Residue swaps in a nanobody against the bacterial ribosomal protein bS18

The target is the small ribosomal subunit protein bS18 from bacteria, possibly one domain of it: MIKNCPFCQEKDLEINYQDTETLFRFTSGQAKIITPKRTGVCAKHQRQLAKAIKRARVMGLMPFIRK
The starting design is a nanobody, numbered here sequentially along the chain: QVQLVESGGGLVQAGGSLRLSCGASGTDITVLWTGWYRQASGKQRELVASITLDGRTKYADSVKGRFTISRDNAKNTVYLQMNSLKPEDTAVYYCKAIILRYERVSSYWGQGTQVTVSS

Predicted starting complex, target first:
């Protein structure tokens, strides 16, 4: 279980698919989403992050995973 | 490694203005969220204003219309413009930042800066 998730600490810090600058920071050079073990993001917010990134990709705001 | 440095505090008469700065330094940092807290003597620390990386802001009711938070991404610095200051705004003001560094997201606190508003 991830403790002290930063997104849990502050209500104002929310995950938004339009904020691609933030979302890019949670992806690797191959555009894969960085694991919660590395970031310290809890399971709830990791799911929100993944959903936001998927939506941003569908909308053409972010690239899909590169091999 | 990551440091937050507050500045801009001081003594001011009621009705006056001050601008606080919170500068973040460190290698490979992204400041996702910055908040200004204040703590008056004998009281709990309270959040007065916050700003996200994409510029969304929030304010405590007690400071709405008087305080404005802003950020300069080029300098990794967040400002709190405090206008129409009142004696009850007297407190130590602390910045808190939620920072992504080397793929890890963590929170950091500055050392605090004193703001004193005389009547």
């Amino acid at each position: 279980m991830i403790k002290n998730c930063p997104f849990c600490q502050e209500k104002d810090l929310e995950i938004n698919y339009q904020d691609t600058e933030t979302l890019f920071r949670f992806t690797s050079g191959q555009a894969k989403i960085i694991t919660p073990k590395r970031t310290g993001v809890c399971a709830k917010h990791q799911r929100q992050l993944a959903k936001a990134i998927k939506r941003a990709r569908v909308m053409g705001l972010m690239p899909f995973i590169r091999k | 490694q990551v440091q937050l440095v507050e500045s801009g505090g001081g003594l001011v008469q009621a009705g006056g203005s001050l601008r606080l700065s919170c500068g973040a330094s460190g290698t490979d940092i992204t400041v996702l969220w910055t908040g200004w807290y204040r703590q008056a003597s004998g009281k709990q620390r309270e959040l007065v204003a916050s700003i996200t990386l994409d510029g969304r802001t929030k304010y405590a009711d007690s400071v709405k219309g008087r305080f404005t938070i802003s950020r300069d991404n080029a300098k990794n610095t967040v400002y709190l413009q405090m206008n129409s200051l009142k004696p009850e705004d007297t407190a130590v003001y602390y910045c808190k930042a939620i920072i992504l560094r080397y793929e890890r997201v963590s929170s950091y606190w500055g050392q605090g800066t004193q703001v004193t508003v005389s009547s």
Every structure and every outcome described here is computed, and none has been measured.

The first round makes the swap p.Asp54Asn in the second binding loop, and the new design is superior by the score. It becomes the reference. In the starting design, Asp54 packs against the target's Asp19, which puts two negative charges close together. Asn54 keeps that packing but carries no charge. Relief of the repulsion is a likely reason for the gain, since the two side chains are almost the same size.

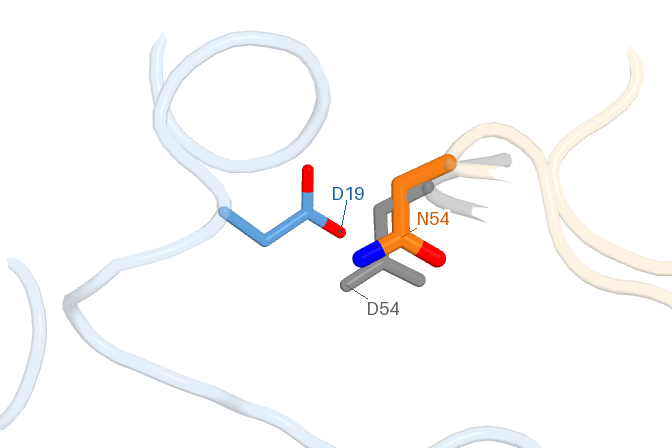
The swap p.Asp54Asn beside the target's Asp19, with the old side chain in gray, the new one in orange and the target in blue. Only one of the repeated predictions is pictured each time, with dashes for its possible hydrogen bonds; the text counts only contacts that most of the models share.

The next round turns to the third binding loop with p.Ile98Pro. This variant is inferior by the score, and the reference stays as it was. Ile98 packs on the target's Pro6, Glu10 and Leu13, whereas Pro98 keeps only the contact with Glu10. Around it, the binder's Trp33 loses its packing on Glu10, and Ser50 loses its hydrogen bond to Asp12. The loss of greasy contact with Pro6 and Leu13 probably contributes.

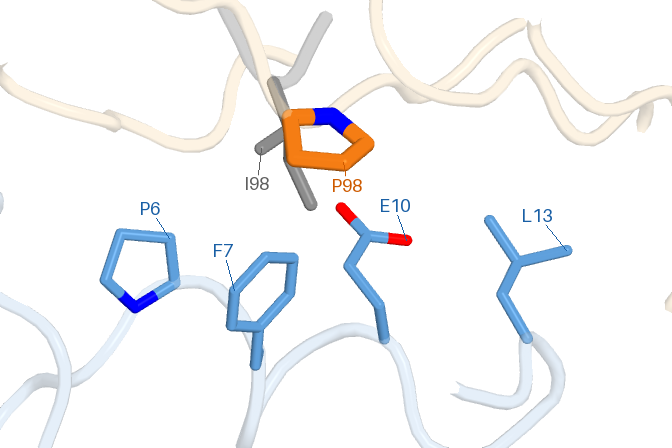
The swap p.Ile98Pro near the target's Pro6, Phe7, Glu10 and Leu13.

Three swaps come together in the following round: p.Leu53Asp in the second loop, with p.Leu100Val and p.Arg104Thr in the third. The trio is predicted to weaken binding severely, so it is dropped. In the reference, Leu53 packs on the target's Glu21, Leu100 packs on Arg25, and the side chain of Arg104 hydrogen-bonds to the backbone of Lys37. The model of the variant is too uncertain to show what replaces these contacts. Threonine is shorter than arginine and uncharged, which may cost the link to Lys37, but the round can't divide the blame among the three.

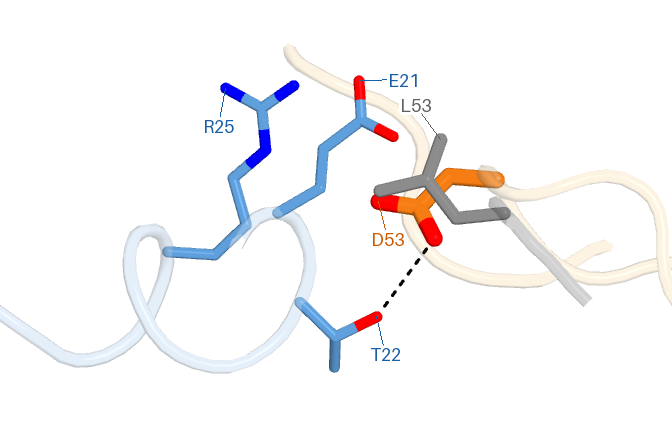
The swap p.Leu53Asp beside the target's Glu21, Thr22 and Arg25.

Another trio follows, with p.Thr30Trp and p.Trp33Lys in the first loop and p.Glu103Asp in the third. It is expected to be a far weaker binder than the reference, which is kept. Before the swaps, Thr30 packs on and hydrogen-bonds to the target's Arg25, Trp33 covers Glu10, Asp12 and Leu13, and Glu103 forms a salt bridge with Arg38 while packing on Ile34. No reliable placement emerges for the new side chains. Lysine could in principle attract the acids near position 33, but it lacks tryptophan's broad aromatic surface, and that is one plausible part of the loss.

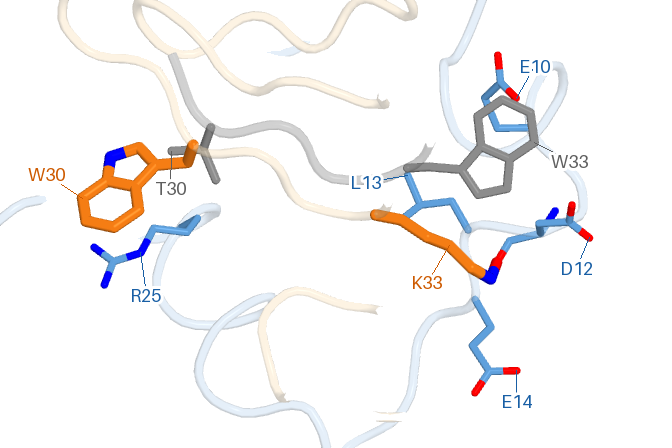
The swaps p.Thr30Trp and p.Trp33Lys near the target's Glu10, Asp12, Leu13, Glu14 and Arg25.

Position 104, in the third loop, is then tested alone with p.Arg104Pro. The swap is expected to reduce affinity, and the reference is unchanged. Arg104 reaches the backbone of the target's Lys37 through a side-chain hydrogen bond. Pro104 makes only faint contact with Lys37, Arg38 and Thr39, and nearby Glu103 loses both its packing on Ile34 and its salt bridge with Arg38. Proline's side chain has no polar group to replace arginine's, which is the likely root of the problem.

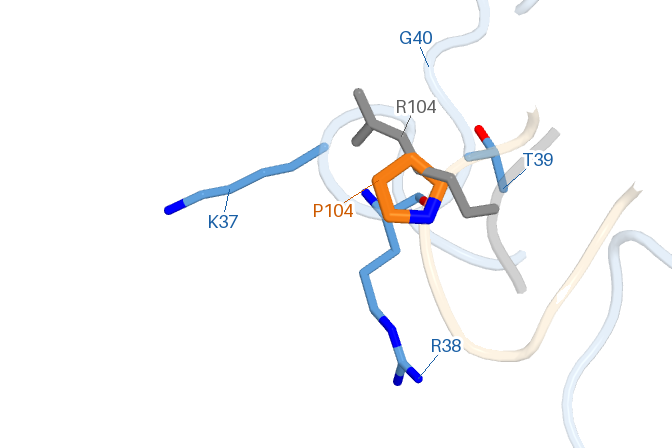
The swap p.Arg104Pro beside the target's Lys37, Arg38, Thr39 and Gly40.

One position further along the same loop, the swap is p.Val105Leu. It is predicted to strengthen binding, and the design carrying it becomes the reference. Val105 packs on the target's Pro6 and Phe26, and its backbone pairs with that of Thr39. Leu105 keeps all of this and adds packing on Phe7, while the binder's Arg104 now also packs on Thr39. Leucine's slightly larger greasy side chain probably fills this hydrophobic patch better.

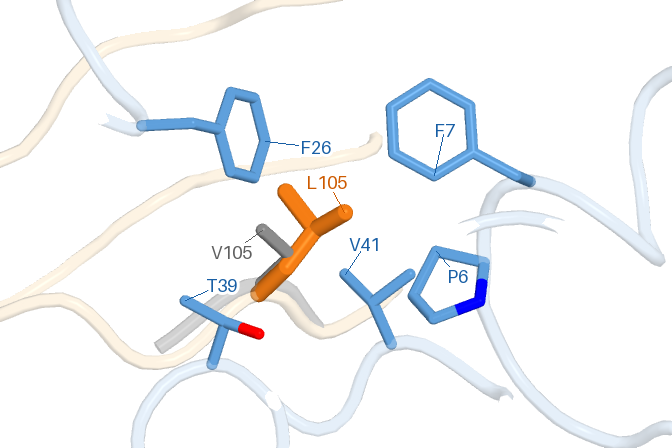
The swap p.Val105Leu among the target's Pro6, Phe7, Phe26, Thr39 and Val41.

The next round replaces three neighbors in the third loop at once: p.Glu103Met, p.Arg104Ser and p.Leu105His. By the score the result is far inferior, and it is set aside. The whole binder shifts on the target. Met103 gives up the salt bridge with Arg38, Ser104 has no lasting contact, and His105 packs on Pro6 and Gln9 with a hydrogen bond to Gln9, but loses Phe7, Phe26 and the backbone pairing with Thr39. The likely cause is the combined loss of charged and greasy anchors, though no single swap can be singled out.

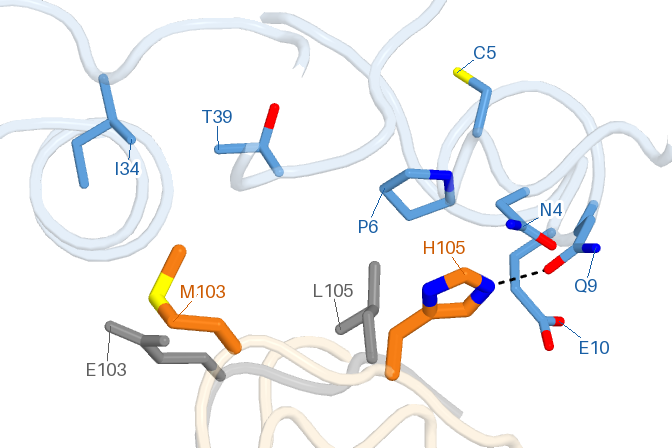
The swaps p.Glu103Met and p.Leu105His, with the old binder laid onto the new pose, near the target's Asn4, Cys5, Pro6, Gln9, Glu10, Ile34 and Thr39.

In the second loop, the swap p.Ser50Arg is made on its own. It is predicted to weaken binding, so the reference holds. Ser50 hydrogen-bonds to the target's Asp12. Arg50 packs on the same residue and forms a salt bridge with it, which looks like an improvement on paper. The only recorded loss is the packing of the binder's Tyr37 on Glu10. These contacts don't account for the poorer result.

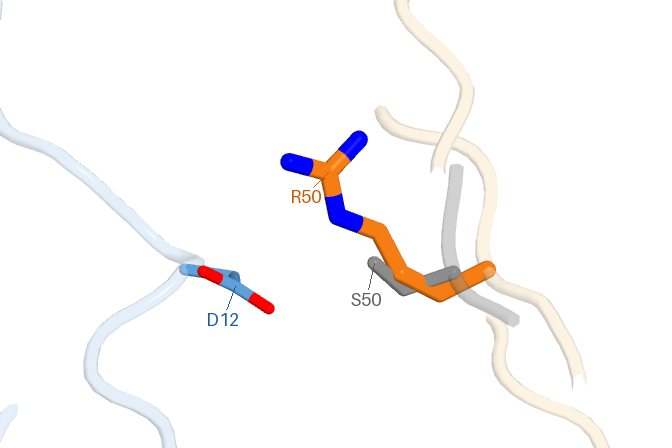
The swap p.Ser50Arg beside the target's Asp12.

A combination of p.Trp33Tyr in the first loop with p.Glu103Asp and p.Leu105Val in the third comes next. It is expected to be a much weaker binder, and it is not carried forward. Many contacts survive: Tyr33 still packs on the target's Glu10, Asp12 and Leu13, and Asp103 keeps the salt bridge with Arg38. Val105, however, no longer reaches Phe7, and the binder's Lys96 loses its hydrogen bond to Gln9. Valine's smaller size may explain the lost Phe7 contact, but so large a drop isn't fully explained by what the model shows.

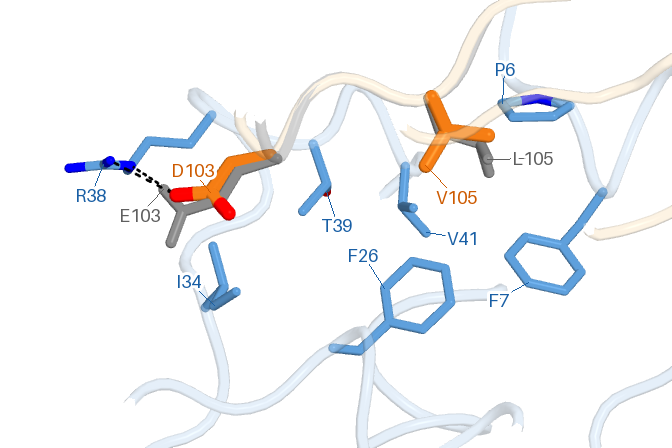
The swaps p.Glu103Asp and p.Leu105Val near the target's Pro6, Phe7, Phe26, Ile34, Arg38, Thr39 and Val41.

A single swap in the first loop, p.Leu32Tyr, follows. It is expected to reduce affinity greatly, and the reference remains. Leu32 packs on the target's Phe26. The variant's model can't be trusted to show where Tyr32 goes. Tyrosine is bulkier than leucine and carries a polar hydroxyl, so a poor fit in this greasy spot is a reasonable guess.

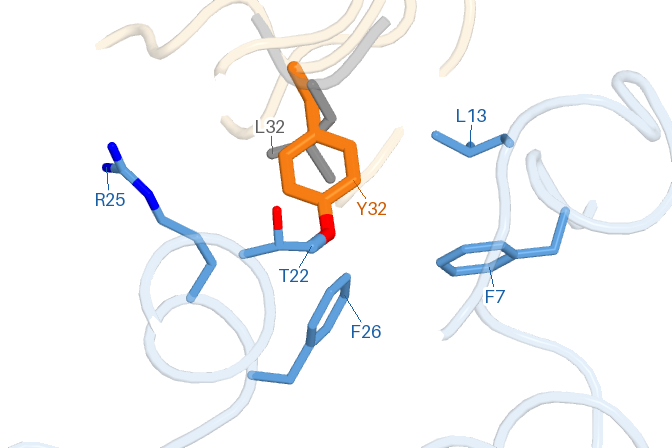
The swap p.Leu32Tyr near the target's Phe7, Leu13, Thr22, Arg25 and Phe26.

Two residues earlier in that loop, the round tests p.Thr30Ile. The score barely moves, and the reference is retained. Thr30 both packs on and hydrogen-bonds to the target's Arg25, while Ile30 keeps only the packing. Elsewhere, the binder's Lys58 gains a salt bridge with Asp12 as Trp33 loses a hydrogen bond to the same residue. Isoleucine has no polar group to offer Arg25, yet losing that bond appears to cost little, perhaps because the packing remains.

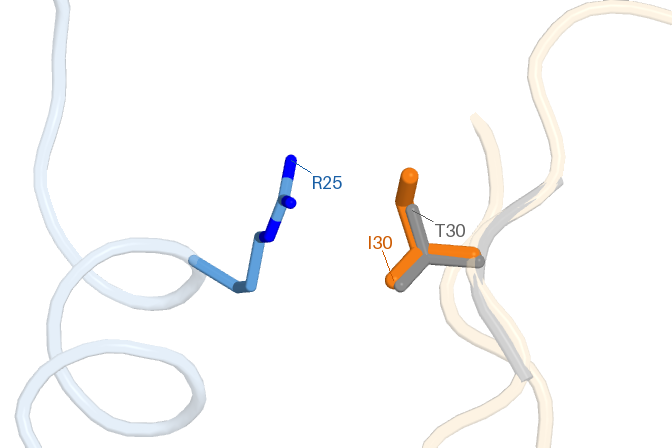
The swap p.Thr30Ile beside the target's Arg25.

The trio in the next round is p.Leu53Arg in the second loop with p.Lys96Thr and p.Arg104Gln in the third. It is inferior by a wide margin in the score, and is discarded. In the reference, Leu53 packs on the target's Glu21, Lys96 has a salt bridge with Glu10 and a hydrogen bond to Gln9, and Arg104 bonds to the backbone of Lys37 and Arg38. The new arrangement can't be read with any confidence. Threonine has no charge with which to hold Glu10, which may be part of the cost, but the swaps are not separated.

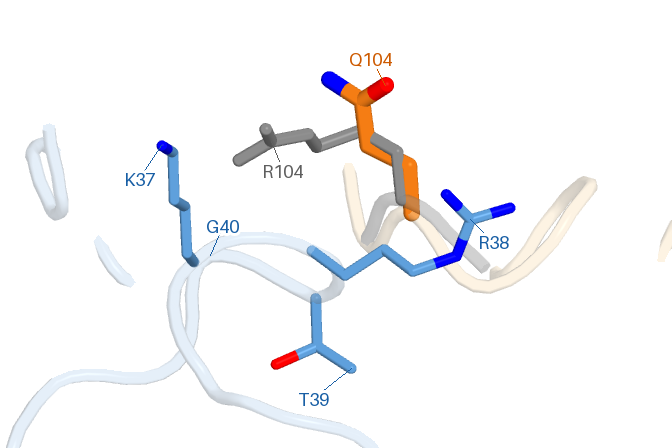
The swap p.Arg104Gln near the target's Lys37, Arg38, Thr39 and Gly40.

The round after that joins p.Thr52Trp in the second loop to p.Ile98Glu and p.Ser106Asn in the third. Affinity is expected to fall sharply, and the reference stands. Thr52 and Ser106 have only marginal contact with the target, at Asp12 and Pro6, whereas Ile98 packs on Pro6, Glu10 and Leu13. The variant gives no dependable pose. Glutamate at 98 would bring a negative charge toward the target's Glu10, a plausible source of trouble, although the bulky Trp52 could matter as well.

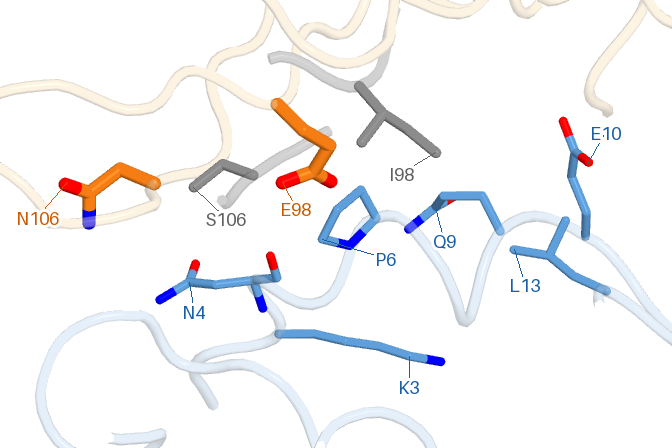
The swaps p.Ile98Glu and p.Ser106Asn near the target's Lys3, Asn4, Pro6, Gln9, Glu10 and Leu13.

Next come p.Leu53Ile in the second loop and p.Glu103Asp with p.Arg104Tyr in the third. The combination is predicted to weaken binding drastically, leaving the reference in place. Two of the swaps are conservative: isoleucine is as greasy as leucine, and aspartate keeps glutamate's charge on a shorter side chain. The third removes the positive charge of Arg104, whose side chain bonds to the backbone of the target's Lys37 and Arg38. That may be the costliest change, but with no clear pose for the variant this stays a guess.

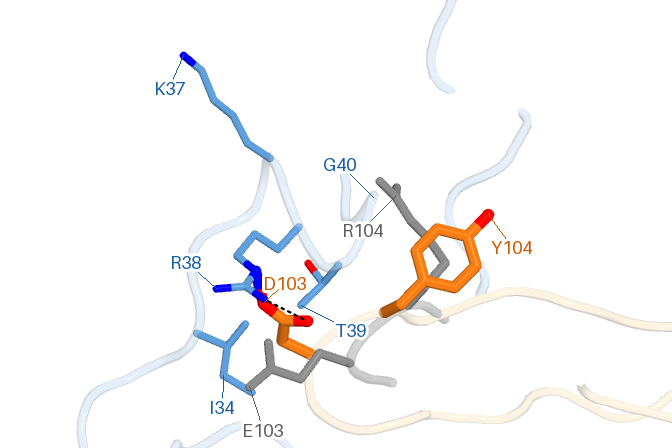
The swaps p.Glu103Asp and p.Arg104Tyr near the target's Ile34, Lys37, Arg38, Thr39 and Gly40.

The swap p.Ser50Arg now returns, together with p.Ile98Gly and p.Leu100Met in the third loop. This design is expected to be a stronger binder, and it becomes the reference. Arg50 now forms a salt bridge with the target's Glu10, hydrogen-bonds to the backbone of Lys11 and Asp12, and packs on Leu13. Gly98 makes no lasting contact, but Trp33 of the binder gains packing on Pro6 and Phe7. Met100 keeps Arg25 and adds Phe26. Perhaps the small glycine leaves room for its larger neighbors. The three swaps are not tested apart in this setting, so the gain belongs to the set.

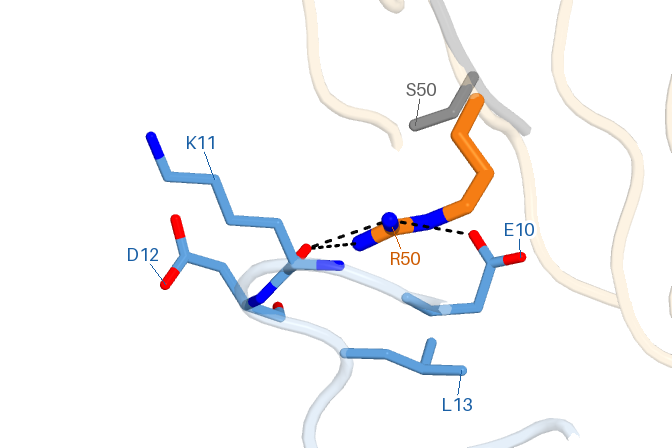
The swap p.Ser50Arg near the target's Glu10, Lys11, Asp12 and Leu13.

Position 30 in the first loop is revisited with p.Thr30Glu. The variant is level with the reference, which is not replaced. Thr30 packs on and hydrogen-bonds to the target's Arg25, and Glu30 packs there too, with a salt bridge in place of the hydrogen bond. The opposite charges suit each other, yet no net benefit is predicted. One favorable contact seems simply to stand in for another.

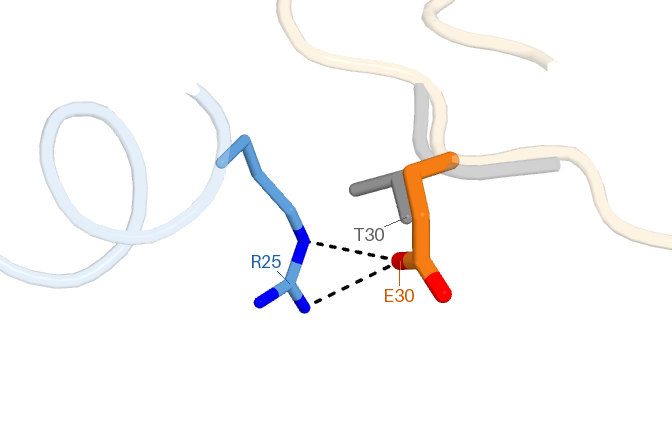
The swap p.Thr30Glu beside the target's Arg25.

The round at position 54 in the second loop tries p.Asn54Asp, which restores the original residue. Binding is predicted to be essentially unchanged, and the reference keeps its asparagine. Asn54 packs on the target's Asp19 and hydrogen-bonds to Thr22. Asp54 keeps the packing but loses that bond and brings back the like charge. The binder's Arg56 also trades its packing on Asp19 for a hydrogen bond to the backbone of Glu14. The charge clash thus seems to matter less in this design than in the starting one, perhaps because such shifts offset it.

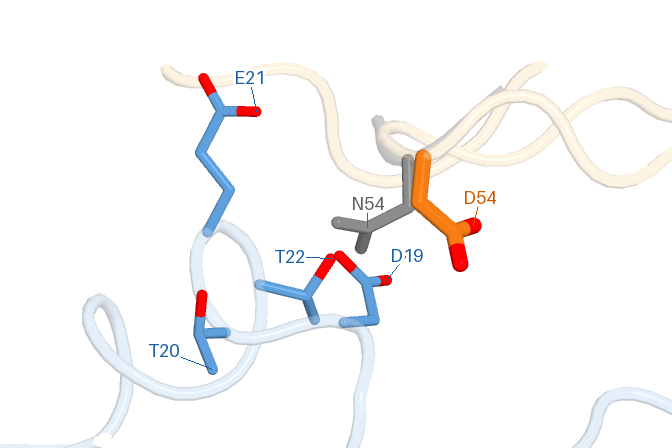
The swap p.Asn54Asp near the target's Asp19, Thr20, Glu21 and Thr22.

The best design overall is therefore the one that combines p.Ser50Arg, p.Asp54Asn, p.Ile98Gly, p.Leu100Met and p.Val105Leu. It is predicted to be a far stronger binder than the starting nanobody, and its modelled interface is confident: QVQLVESGGGLVQAGGSLRLSCGASGTDITVLWTGWYRQASGKQRELVARITLNGRTKYADSVKGRFTISRDNAKNTVYLQMNSLKPEDTAVYYCKAGIMRYERLSSYWGQGTQVTVSS

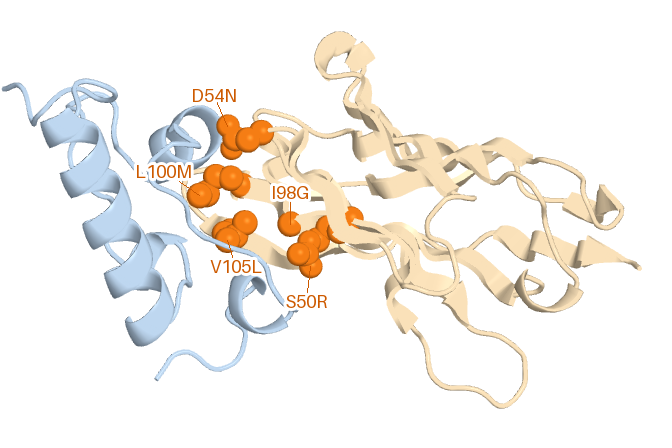
The whole final complex, with the target in pale blue, the binder in pale orange and the side chains that differ from the start as orange spheres.

Taken together, the predictions favor a binder that meets bS18 with greasy side chains in the middle and well-placed charges around them. Position 105 wants a medium-sized greasy residue against the target's Pro6, Phe7 and Phe26: leucine beats valine when tested alone, and histidine appears only in a failing trio. Position 32 favors leucine over tyrosine beside Phe26. Position 33 seems to want tryptophan, though lysine and tyrosine were tried there only in company.

Among the charged positions, 104 favors arginine, whose side chain reaches the backbone of Lys37. Proline alone is worse there, and threonine, serine, glutamine and tyrosine all sit in failing combinations. Glu103, paired with Arg38, and Lys96, paired with Glu10, look worth keeping, but neither was tested singly. Arginine at 50 depends on its surroundings: alone it is worse, while alongside Gly98 and Met100 it belongs to a better design. Isoleucine at 98 is preferable to proline when Ser50 is present, yet glycine serves in the final set.

Position 30 is tolerant, since threonine, isoleucine and glutamate score alike. At 54, asparagine is the safer choice near Asp19, with a benefit that shows in the starting design but not in the final one. The predictions advise against giving up Arg104, placing a bulkier polar ring at 32, or changing several contact residues at once without testing them apart. They also warn that an added salt bridge doesn't by itself promise a better binder.